The binder covers one broad face of the target's β-sheet, the backbone of a strand that its own first strand pairs with, and parts of the neighbouring helices and loops. The middle of that surface is greasy, built from phenylalanine, isoleucine, leucine and valine, while arginines, lysines and other polar residues lie around it. The target is the iron-only hydrogenase system regulator from Thermotoga, and the sequence shown may be one domain of it. The binder is an 88-residue minibinder with an N-terminal strand, a long loop and two helices. Both the complexes and the verdicts on them are computed; nothing here has been measured.

Target sequence: MEGKILTPGEGIDGSIPPLPVSGEGDFVLEKRFYILTIVVEDRERAYRHVNELLHNFSEDILLRVGYPVREENMAIIFLVLKTDNDTIGALSGKLGQISGVRVKTVPLKR

Starting binder: QEFTLYFAFGDAASITPEDWPFAGPPIPSPDGGYIKVRVRTIRETIRELRKVSREYIRRLRRRGYSRDILRQIRQAFREIEKQVRELQ

The predicted pose of the binder on its target:
């Protein structure tokens, strides 16, 4: 039983081929389910930025659960996403840059 | 003391900042709408999360998601439940 691995468009002399990302077979990025837990402190300032950012990734978000903790001036947001690794990395990274925001990302197993 | 716990399902593309002063966004469920639940304790929060999980799974099943995906989503809800308990 002989399988052949399809290589991406590499091997053309004179150019650097696009690097495949991790995934099954081809160069298309694999989408996975991810859980994001977002803790937003100092809600008045940071929450608006978080919400605007999440809106920009809205096509990837399947579920949002919000848990306001008003006594502590904070909120906790849980997300379920189905997206590729580059997109989740970009979202995570951008969330982590917001002052008063902590994020934890957990992929679901395939 | 009383906590308000907001659940939102469905197409997140309709989320806008103007909808979320403290309540979280009114995100459509798979059939539209959102679920707003008031809870007073973490135990009540976990109980309500479990109810939402069942309803969400039922709606995803109607949309034709596979049993394997539904199982993993249920597991994600259990992990959320754990994280809520740990944020005390």
């Amino acid at each position: 039983m002989e399988g052949k691995i399809l290589t991406p468009g590499e091997g053309i002399d004179g150019s650097i081929p696009p690097l495949p990302v991790s995934g099954e077979g081809d160069f298309v990025l694999e989408k996975r389910f991810y859980i994001l837990t977002i803790v937003v402190e100092d809600r008045e300032r940071a929450y608006r930025h978080v919400n605007e950012l999440l809106h920009n990734f809205s096509e990837d978000i399947l579920l949002r659960v919000g848990y306001p903790v008003r006594e502590e001036n904070m909120a906790i947001i849980f997300l379920v996403l189905k997206t590729d690794n580059d997109t989740i990395g970009a979202l995570s990274g951008k969330l982590g840059q917001i002052s008063g925001v902590r994020v934890k990302t957990v992929p679901l197993k395939r | 003391q009383e906590f308000t716990l907001y659940f939102a399902f469905g197409d997140a593309a309709s989320i806008t900042p103007e909808d979320w002063p403290f309540a979280g966004p009114p995100i459509p469920s798979p059939d539209g709408g959102y679920i707003k639940v008031r809870v007073r304790t973490i135990r009540e929060t976990i109980r309500e999360l479990r109810k939402v999980s069942r309803e969400y799974i039922r709606r995803l099943r109607r949309r034709g998601y596979s049993r394997d995906i539904l199982r993993q989503i249920r597991q994600a809800f259990r992990e959320i439940e754990k994280q809520v308990r740990e944020l005390q």

In the starting model, binder strand 1 pairs with the target strand through backbone H-bonds from Y6 to target G66 and from A8 to target R64. Binder helix 2 lays I69, I73, A76, F77 and I80 across the greasy sheet, against target residues such as F33, I35, L63 and F78. Each mutant below is compared with the current lead, which at first is this starting design.

## Mutant 1: F7Y and Y56R

F7, in binder strand 1, sits against target V65. Y56, in helix 1, lies against target L63. The swaps add a hydroxyl to the first ring and replace the second with a long, charged chain.

This mutant ranks level with the current lead, so the starting design stays. Y7 keeps the V65 contact, while R56 has no lasting contact with the target. The pose moves, and helix 2 picks up contacts with target F33, L108 and V80. Those gains may offset the lost ring at 56, but the pair can't be split.

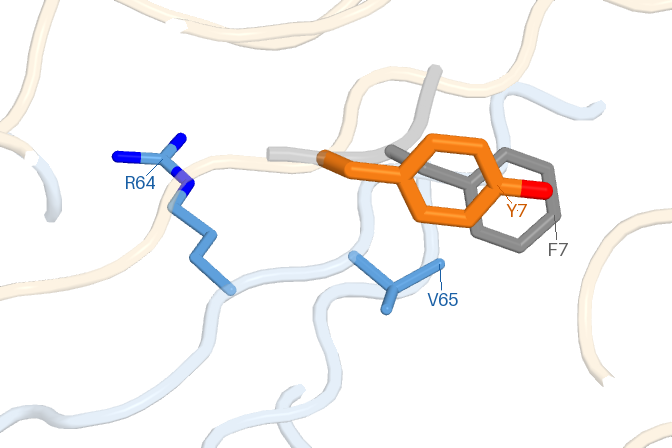
Close-up of F7Y, with the old side chain in gray, the new one in orange and target residues R64 and V65 in blue. Dashes in these pictures mark polar contacts in a single prediction; the text follows the consensus of the predictions, so the two can differ.

## Mutant 2: A13I

A13 is in the binder's long loop, where it only grazes target S58. Isoleucine is much larger and greasier.

In silico, nothing separates this mutant from the current lead, and the swap is not kept. I13 now rests on target I61, a sensible greasy match. The likely reading is that this one contact is too small a gain to matter.

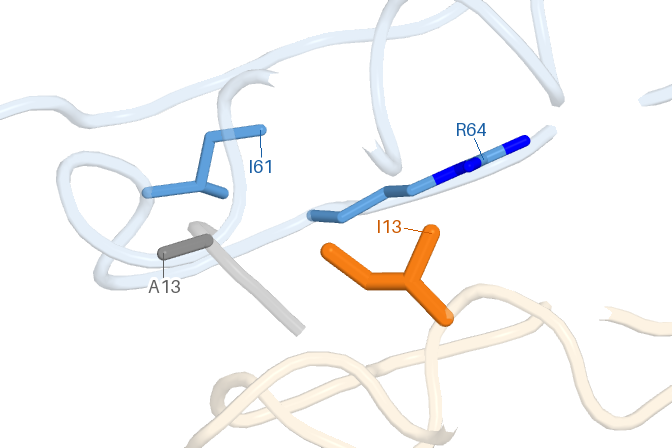
Close-up of A13I, with the old binder laid onto the new pose and target residues I61 and R64 drawn.

## Mutant 3: L49Y

L49 is in binder helix 1 and makes only a light contact with target V65. The swap puts a bulkier, more polar ring there.

The mutant underperforms the current lead in silico, and L49 stays. The model doesn't place Y49 reliably, so there are no new contacts to interpret. Tyrosine's extra size may be hard to fit here, but that is a guess from chemistry alone.

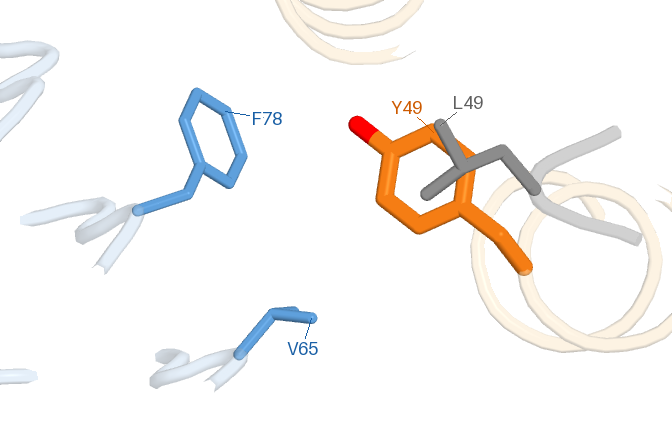
Close-up of L49Y, with target residues V65 and F78 drawn.

## Mutant 4: F22L and A76Y

F22, in the binder loop, lies against target R43 and R70. A76, in helix 2, sits on target I35. One swap removes a ring and the other adds one.

Predicted affinity is essentially unchanged, and the current lead stands. L22 merely brushes target R48. Y76 reaches much further, touching target I35, F78 and V80, with H-bonds to T37 and to the backbone of L36 and L79. The pose shifts too. Perhaps the gains at 76 pay for the lost aromatic contact at 22, though the pair can't show it.

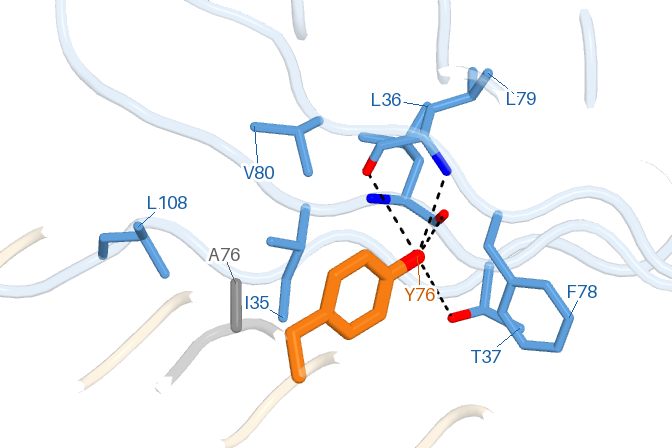
Close-up of A76Y, with target residues I35, L36, T37, F78, L79, V80 and L108 drawn.

## Mutant 5: Q83L and L87I

Both positions are near the end of binder helix 2. Q83 makes slight contact with target T37, and L87 rests on target I76.

The ranking doesn't move, so neither swap is carried forward. L83 touches I76 lightly, and I87 covers V69 as well as I76. Leucine and isoleucine are the same size and equally greasy, which probably explains why so little changes at 87.

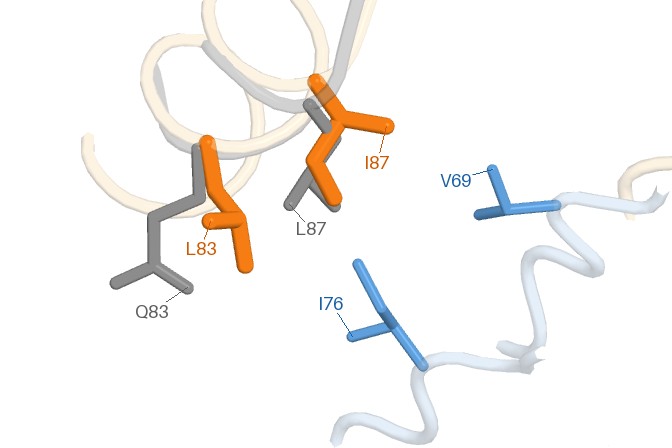
Close-up of L87I and Q83L, with the old binder laid onto the new pose and target residues V69 and I76 drawn.

## Mutant 6: Y65E

Y65 is in the loop between the binder's two helices and has no lasting contact with the target. The swap trades a large ring for a negative charge.

This one ranks far better and becomes the current lead. Yet E65 has no steady target contact either. The changes are elsewhere, in a shifted pose: R71 H-bonds to the backbone of target R110, Q75 meets L108 and A76 meets V80, while Y56 lets go of L63. As a single swap, Y65E earns the credit, but the contacts don't show directly how it works.

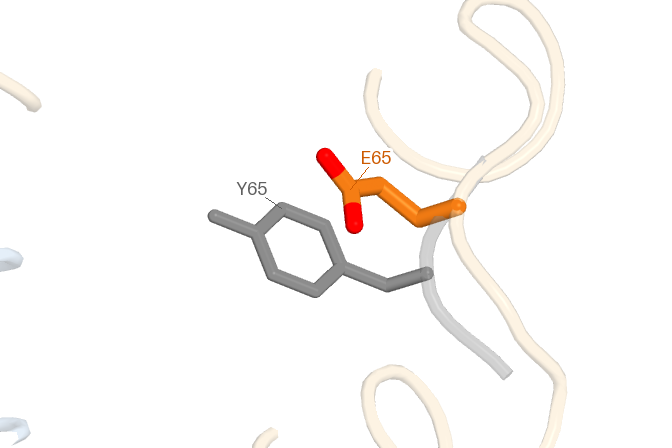
Close-up of Y65E, where no target residue is close enough to be drawn.

## Mutant 7: T4P

T4 is in binder strand 1, lightly touching target G66, Y67 and P68. Proline is rigid and has no backbone N–H to offer.

Predicted affinity falls, and T4 is retained. The pose shifts, leaving P4 with faint contacts to target S58, I61 and L62. The backbone H-bond between binder G10 and target L62 is lost, as is Q83's contact with F78. A stiff proline probably disturbs the strand pairing.

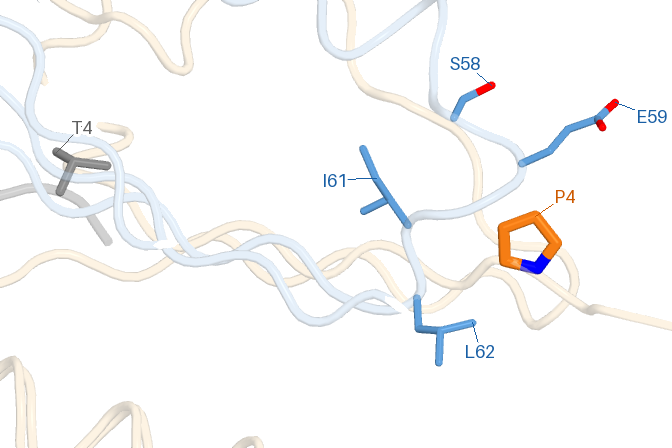
Close-up of T4P, with the old binder laid onto the new pose and target residues S58, E59, I61 and L62 drawn.

## Mutant 8: Y6Q and P21Y

Y6, in binder strand 1, shares a backbone H-bond with target G66 and lays its ring on target P68. P21, in the loop, just touches target Y47.

The pair ranks worse, so the current lead keeps Y6 and P21. Q6 holds the backbone bond but loses P68, while Y21 gains a fuller contact with Y47. A polar glutamine is likely a poor stand-in for an aromatic ring against proline, although the two swaps were not tested apart.

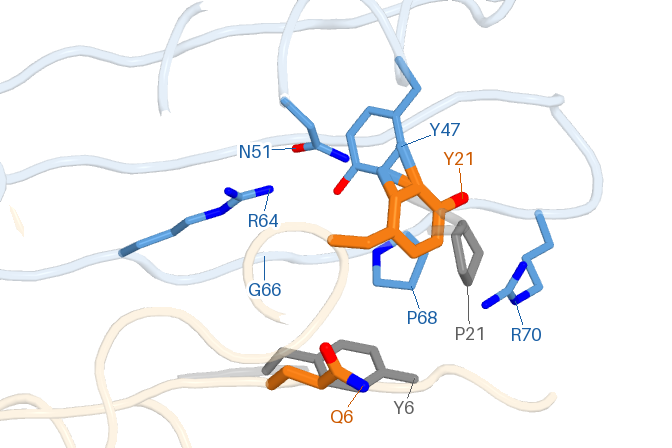
Close-up of Y6Q and P21Y, with target residues Y47, N51, R64, G66, P68 and R70 drawn.

## Mutant 9: Y6R and Y56N

Y6 is again the residue bonded to target G66 and resting on target P68. Y56, in binder helix 1, now only skims target L62.

Here the mutant falls far behind the current lead, and both tyrosines remain. R6 keeps the backbone bond but not P68. N56 sits against L63, while the shifted pose loses the helix 2 contacts with target R110, L108 and V80. Arginine would also bring positive charge near target R64 and R70, a plausible penalty, but the share of each swap is unknown.

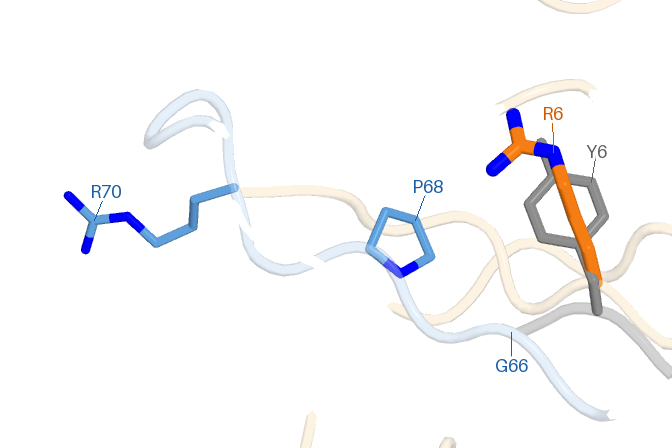
Close-up of Y6R, with target residues G66, P68 and R70 drawn.

## Mutant 10: F3M and F7Y

F3 and F7 are both in binder strand 1. F3 lies on target Y67 and V69, and F7 on target V65.

The mutant outperforms the current lead in silico, and both swaps are carried forward. M3 stays on Y67, and Y7 stays on V65. In the shifted pose, T45 H-bonds to target Y67 and Y56 covers L63 and V80, while helix 2 gives up contacts with F33, L108 and R110. The better fit of helix 1 may be what counts, but neither swap can be credited alone.

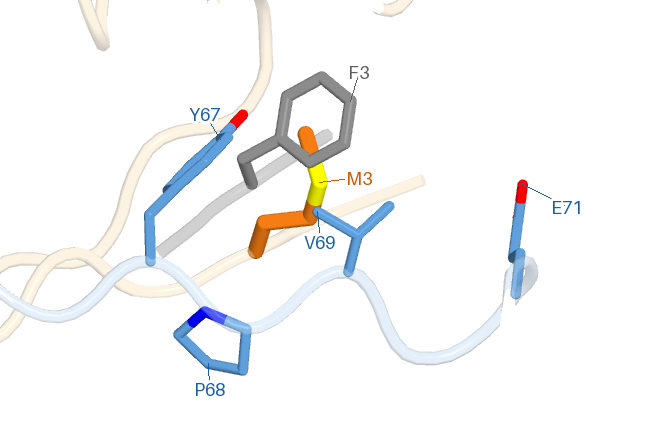
Close-up of F3M, with target residues Y67, P68, V69 and E71 drawn.

## Mutant 11: S14G and I15E

These neighbours are in the binder's long loop. S14 has no lasting target contact, and I15 grazes target R64.

Predicted affinity rises, making this the current lead. G14 forms a backbone H-bond with target H55, and E15 both H-bonds to H55 and rests against it. Nearby, A13 meets R64, T16 H-bonds to N51 and W20 covers A75. A polar, acidic side chain plausibly suits histidine better than isoleucine does, though the swaps arrived together.

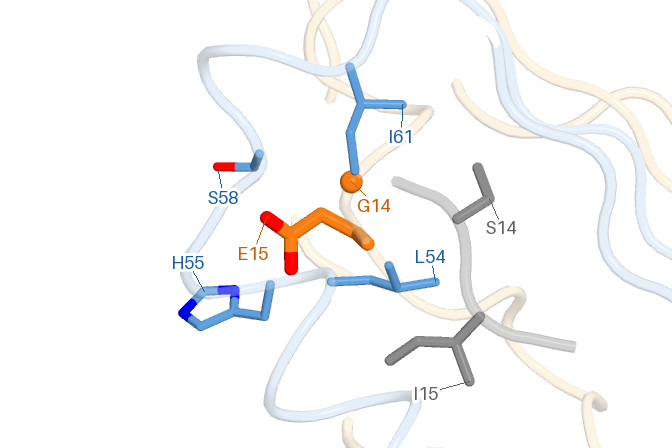
Close-up of S14G and I15E, with the old binder laid onto the new pose and target residues L54, H55, S58 and I61 drawn.

## Mutant 12: Y56W and F77K

Y56, in binder helix 1, covers target L63 and V80. F77, in helix 2, is set against target L63 and F78.

The result is a much worse ranking, and neither swap is kept. W56 adds L62 to its contacts, but K77 has no steady hold on the target. E65 also loses its contact with F33 and its salt bridge with K82. Putting a charged lysine where a ring met greasy residues is the likelier problem, though the pairing leaves that unproven.

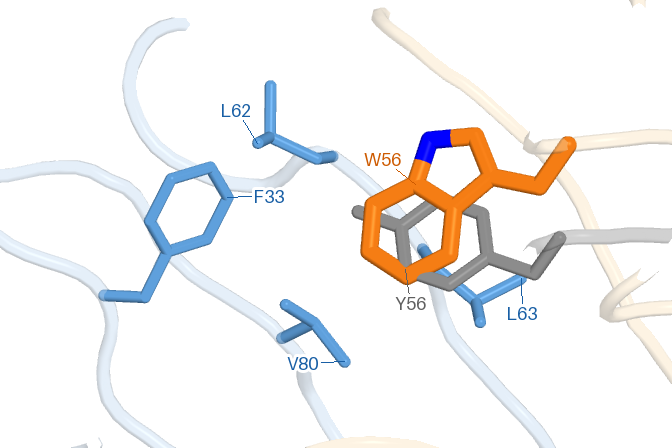
Close-up of Y56W, with target residues F33, L62, L63 and V80 drawn.

## Mutant 13: A8G

A8, in the middle of binder strand 1, forms a backbone H-bond with target R64. The swap removes only a methyl group.

Even so, the mutant ranks worse than the current lead, and A8 stays. G8 keeps the bond to R64, and the one contact lost is Q1 with target E71. Glycine's greater flexibility may loosen the strand, but the contacts explain little.

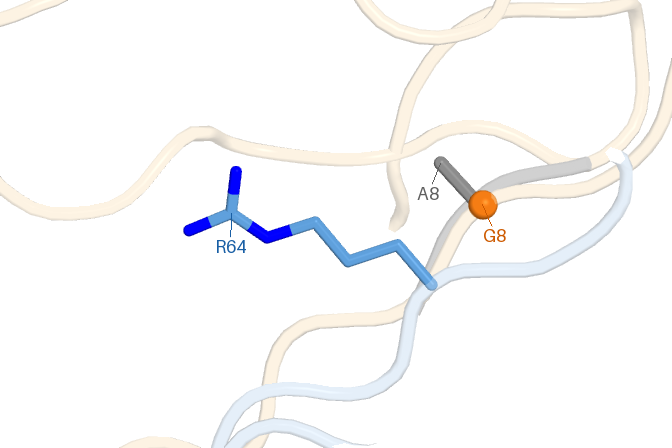
Close-up of A8G, with target residue R64 drawn.

## Mutant 14: Y34W and E65D

Y34, in the binder loop, H-bonds to target R64 and lies against it. E65, between the helices, touches target F33 and forms a salt bridge with target K82.

Predicted affinity falls, so both swaps are dropped. W34 still lies on R64 but without the H-bond. D65 still meets F33 but loses the salt bridge. Aspartate has the same charge on a shorter chain, which may leave it short of K82; the damage can't be divided between the swaps.

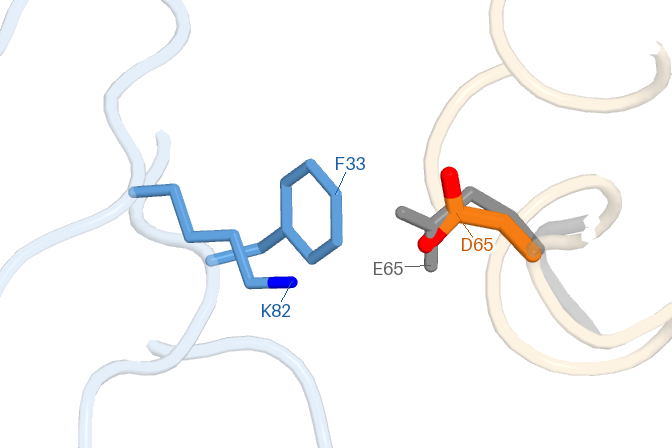
Close-up of E65D, with target residues F33 and K82 drawn.

## Mutant 15: E2Y and G14A

E2, near the binder's N-terminus, has no lasting target contact. G14 holds the backbone H-bond with target H55.

This mutant ranks far below the current lead, which is unchanged. Y2 finds no contact either. A14 rests on target S58, but the bond to H55 is gone, as are Y34's contact with R64 and I73's with V80. Alanine's added methyl may crowd this tight spot, although E2Y could contribute.

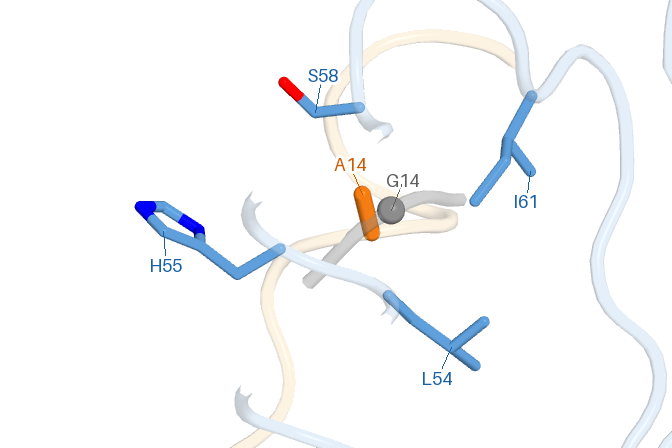
Close-up of G14A, with target residues L54, H55, S58 and I61 drawn.

## Mutant 16: E18D and V84I

E18, in the binder loop, has no steady target contact. V84, in helix 2, leans on target Y67.

The mutant ranks better and becomes the current lead. D18 still touches nothing lasting, and I84 stays on Y67. The backbone of E15 gains an H-bond to target R64, while F22 loses E44. Isoleucine's slightly larger greasy surface may help against Y67, but E18D came with it.

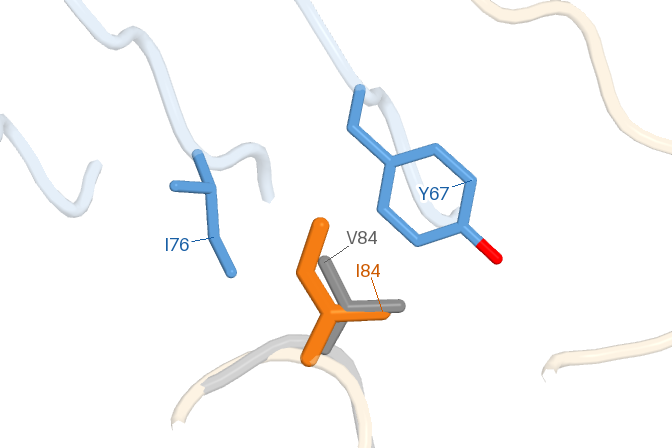
Close-up of V84I, with target residues Y67 and I76 drawn.

## The overall best

Mutant 16 is the overall best, and it ranks far better than the starting design in silico. It carries F3M, F7Y, S14G, I15E, E18D, Y65E and V84I.

Final binder: QEMTLYYAFGDAAGETPDDWPFAGPPIPSPDGGYIKVRVRTIRETIRELRKVSREYIRRLRRRGESRDILRQIRQAFREIEKQIRELQ

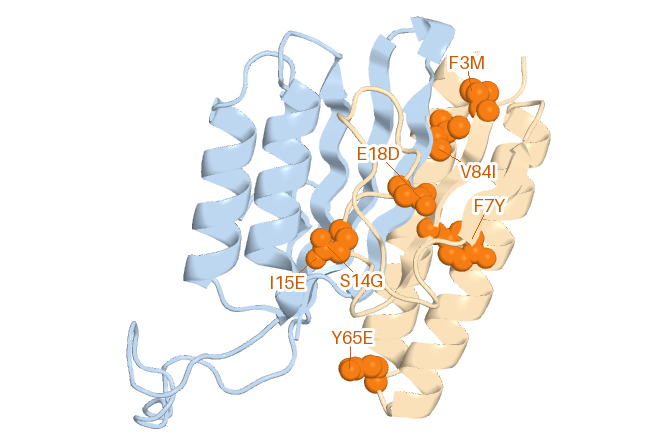
The whole final complex, with the target in pale blue, the binder in pale orange and the side chains that differ from the start as orange spheres.

## What this target wants from a binder

The predictions favor a binder strand that pairs cleanly with target L62, R64 and G66 through the backbone of G10, A8 and Y6. Keep proline out of position 4 and glycine out of position 8. At 6, an aromatic ring over target P68 looks valuable, since both polar replacements came with worse rankings, each beside another swap. Position 7 accepts phenylalanine or tyrosine against V65.

Helix 2 needs greasy side chains over the sheet: I69, I73, A76, F77 and I80 face residues such as F33, I35, F78 and V80. A lysine at 77 is best avoided, with the caveat that it was tried only alongside Y56W. Positions 84 and 87 suit aliphatic residues near Y67.

Around that core, the predictions favor polar partners. Glutamate at 65 is the best supported single choice, and its length may matter for reaching K82. Glycine at 14 and glutamate at 15 appear to work as a unit facing H55, while Y34 pairs well with R64. Extra bulk in the loop or in helix 1 is no sure gain: A13I changed nothing, and L49Y ranked worse.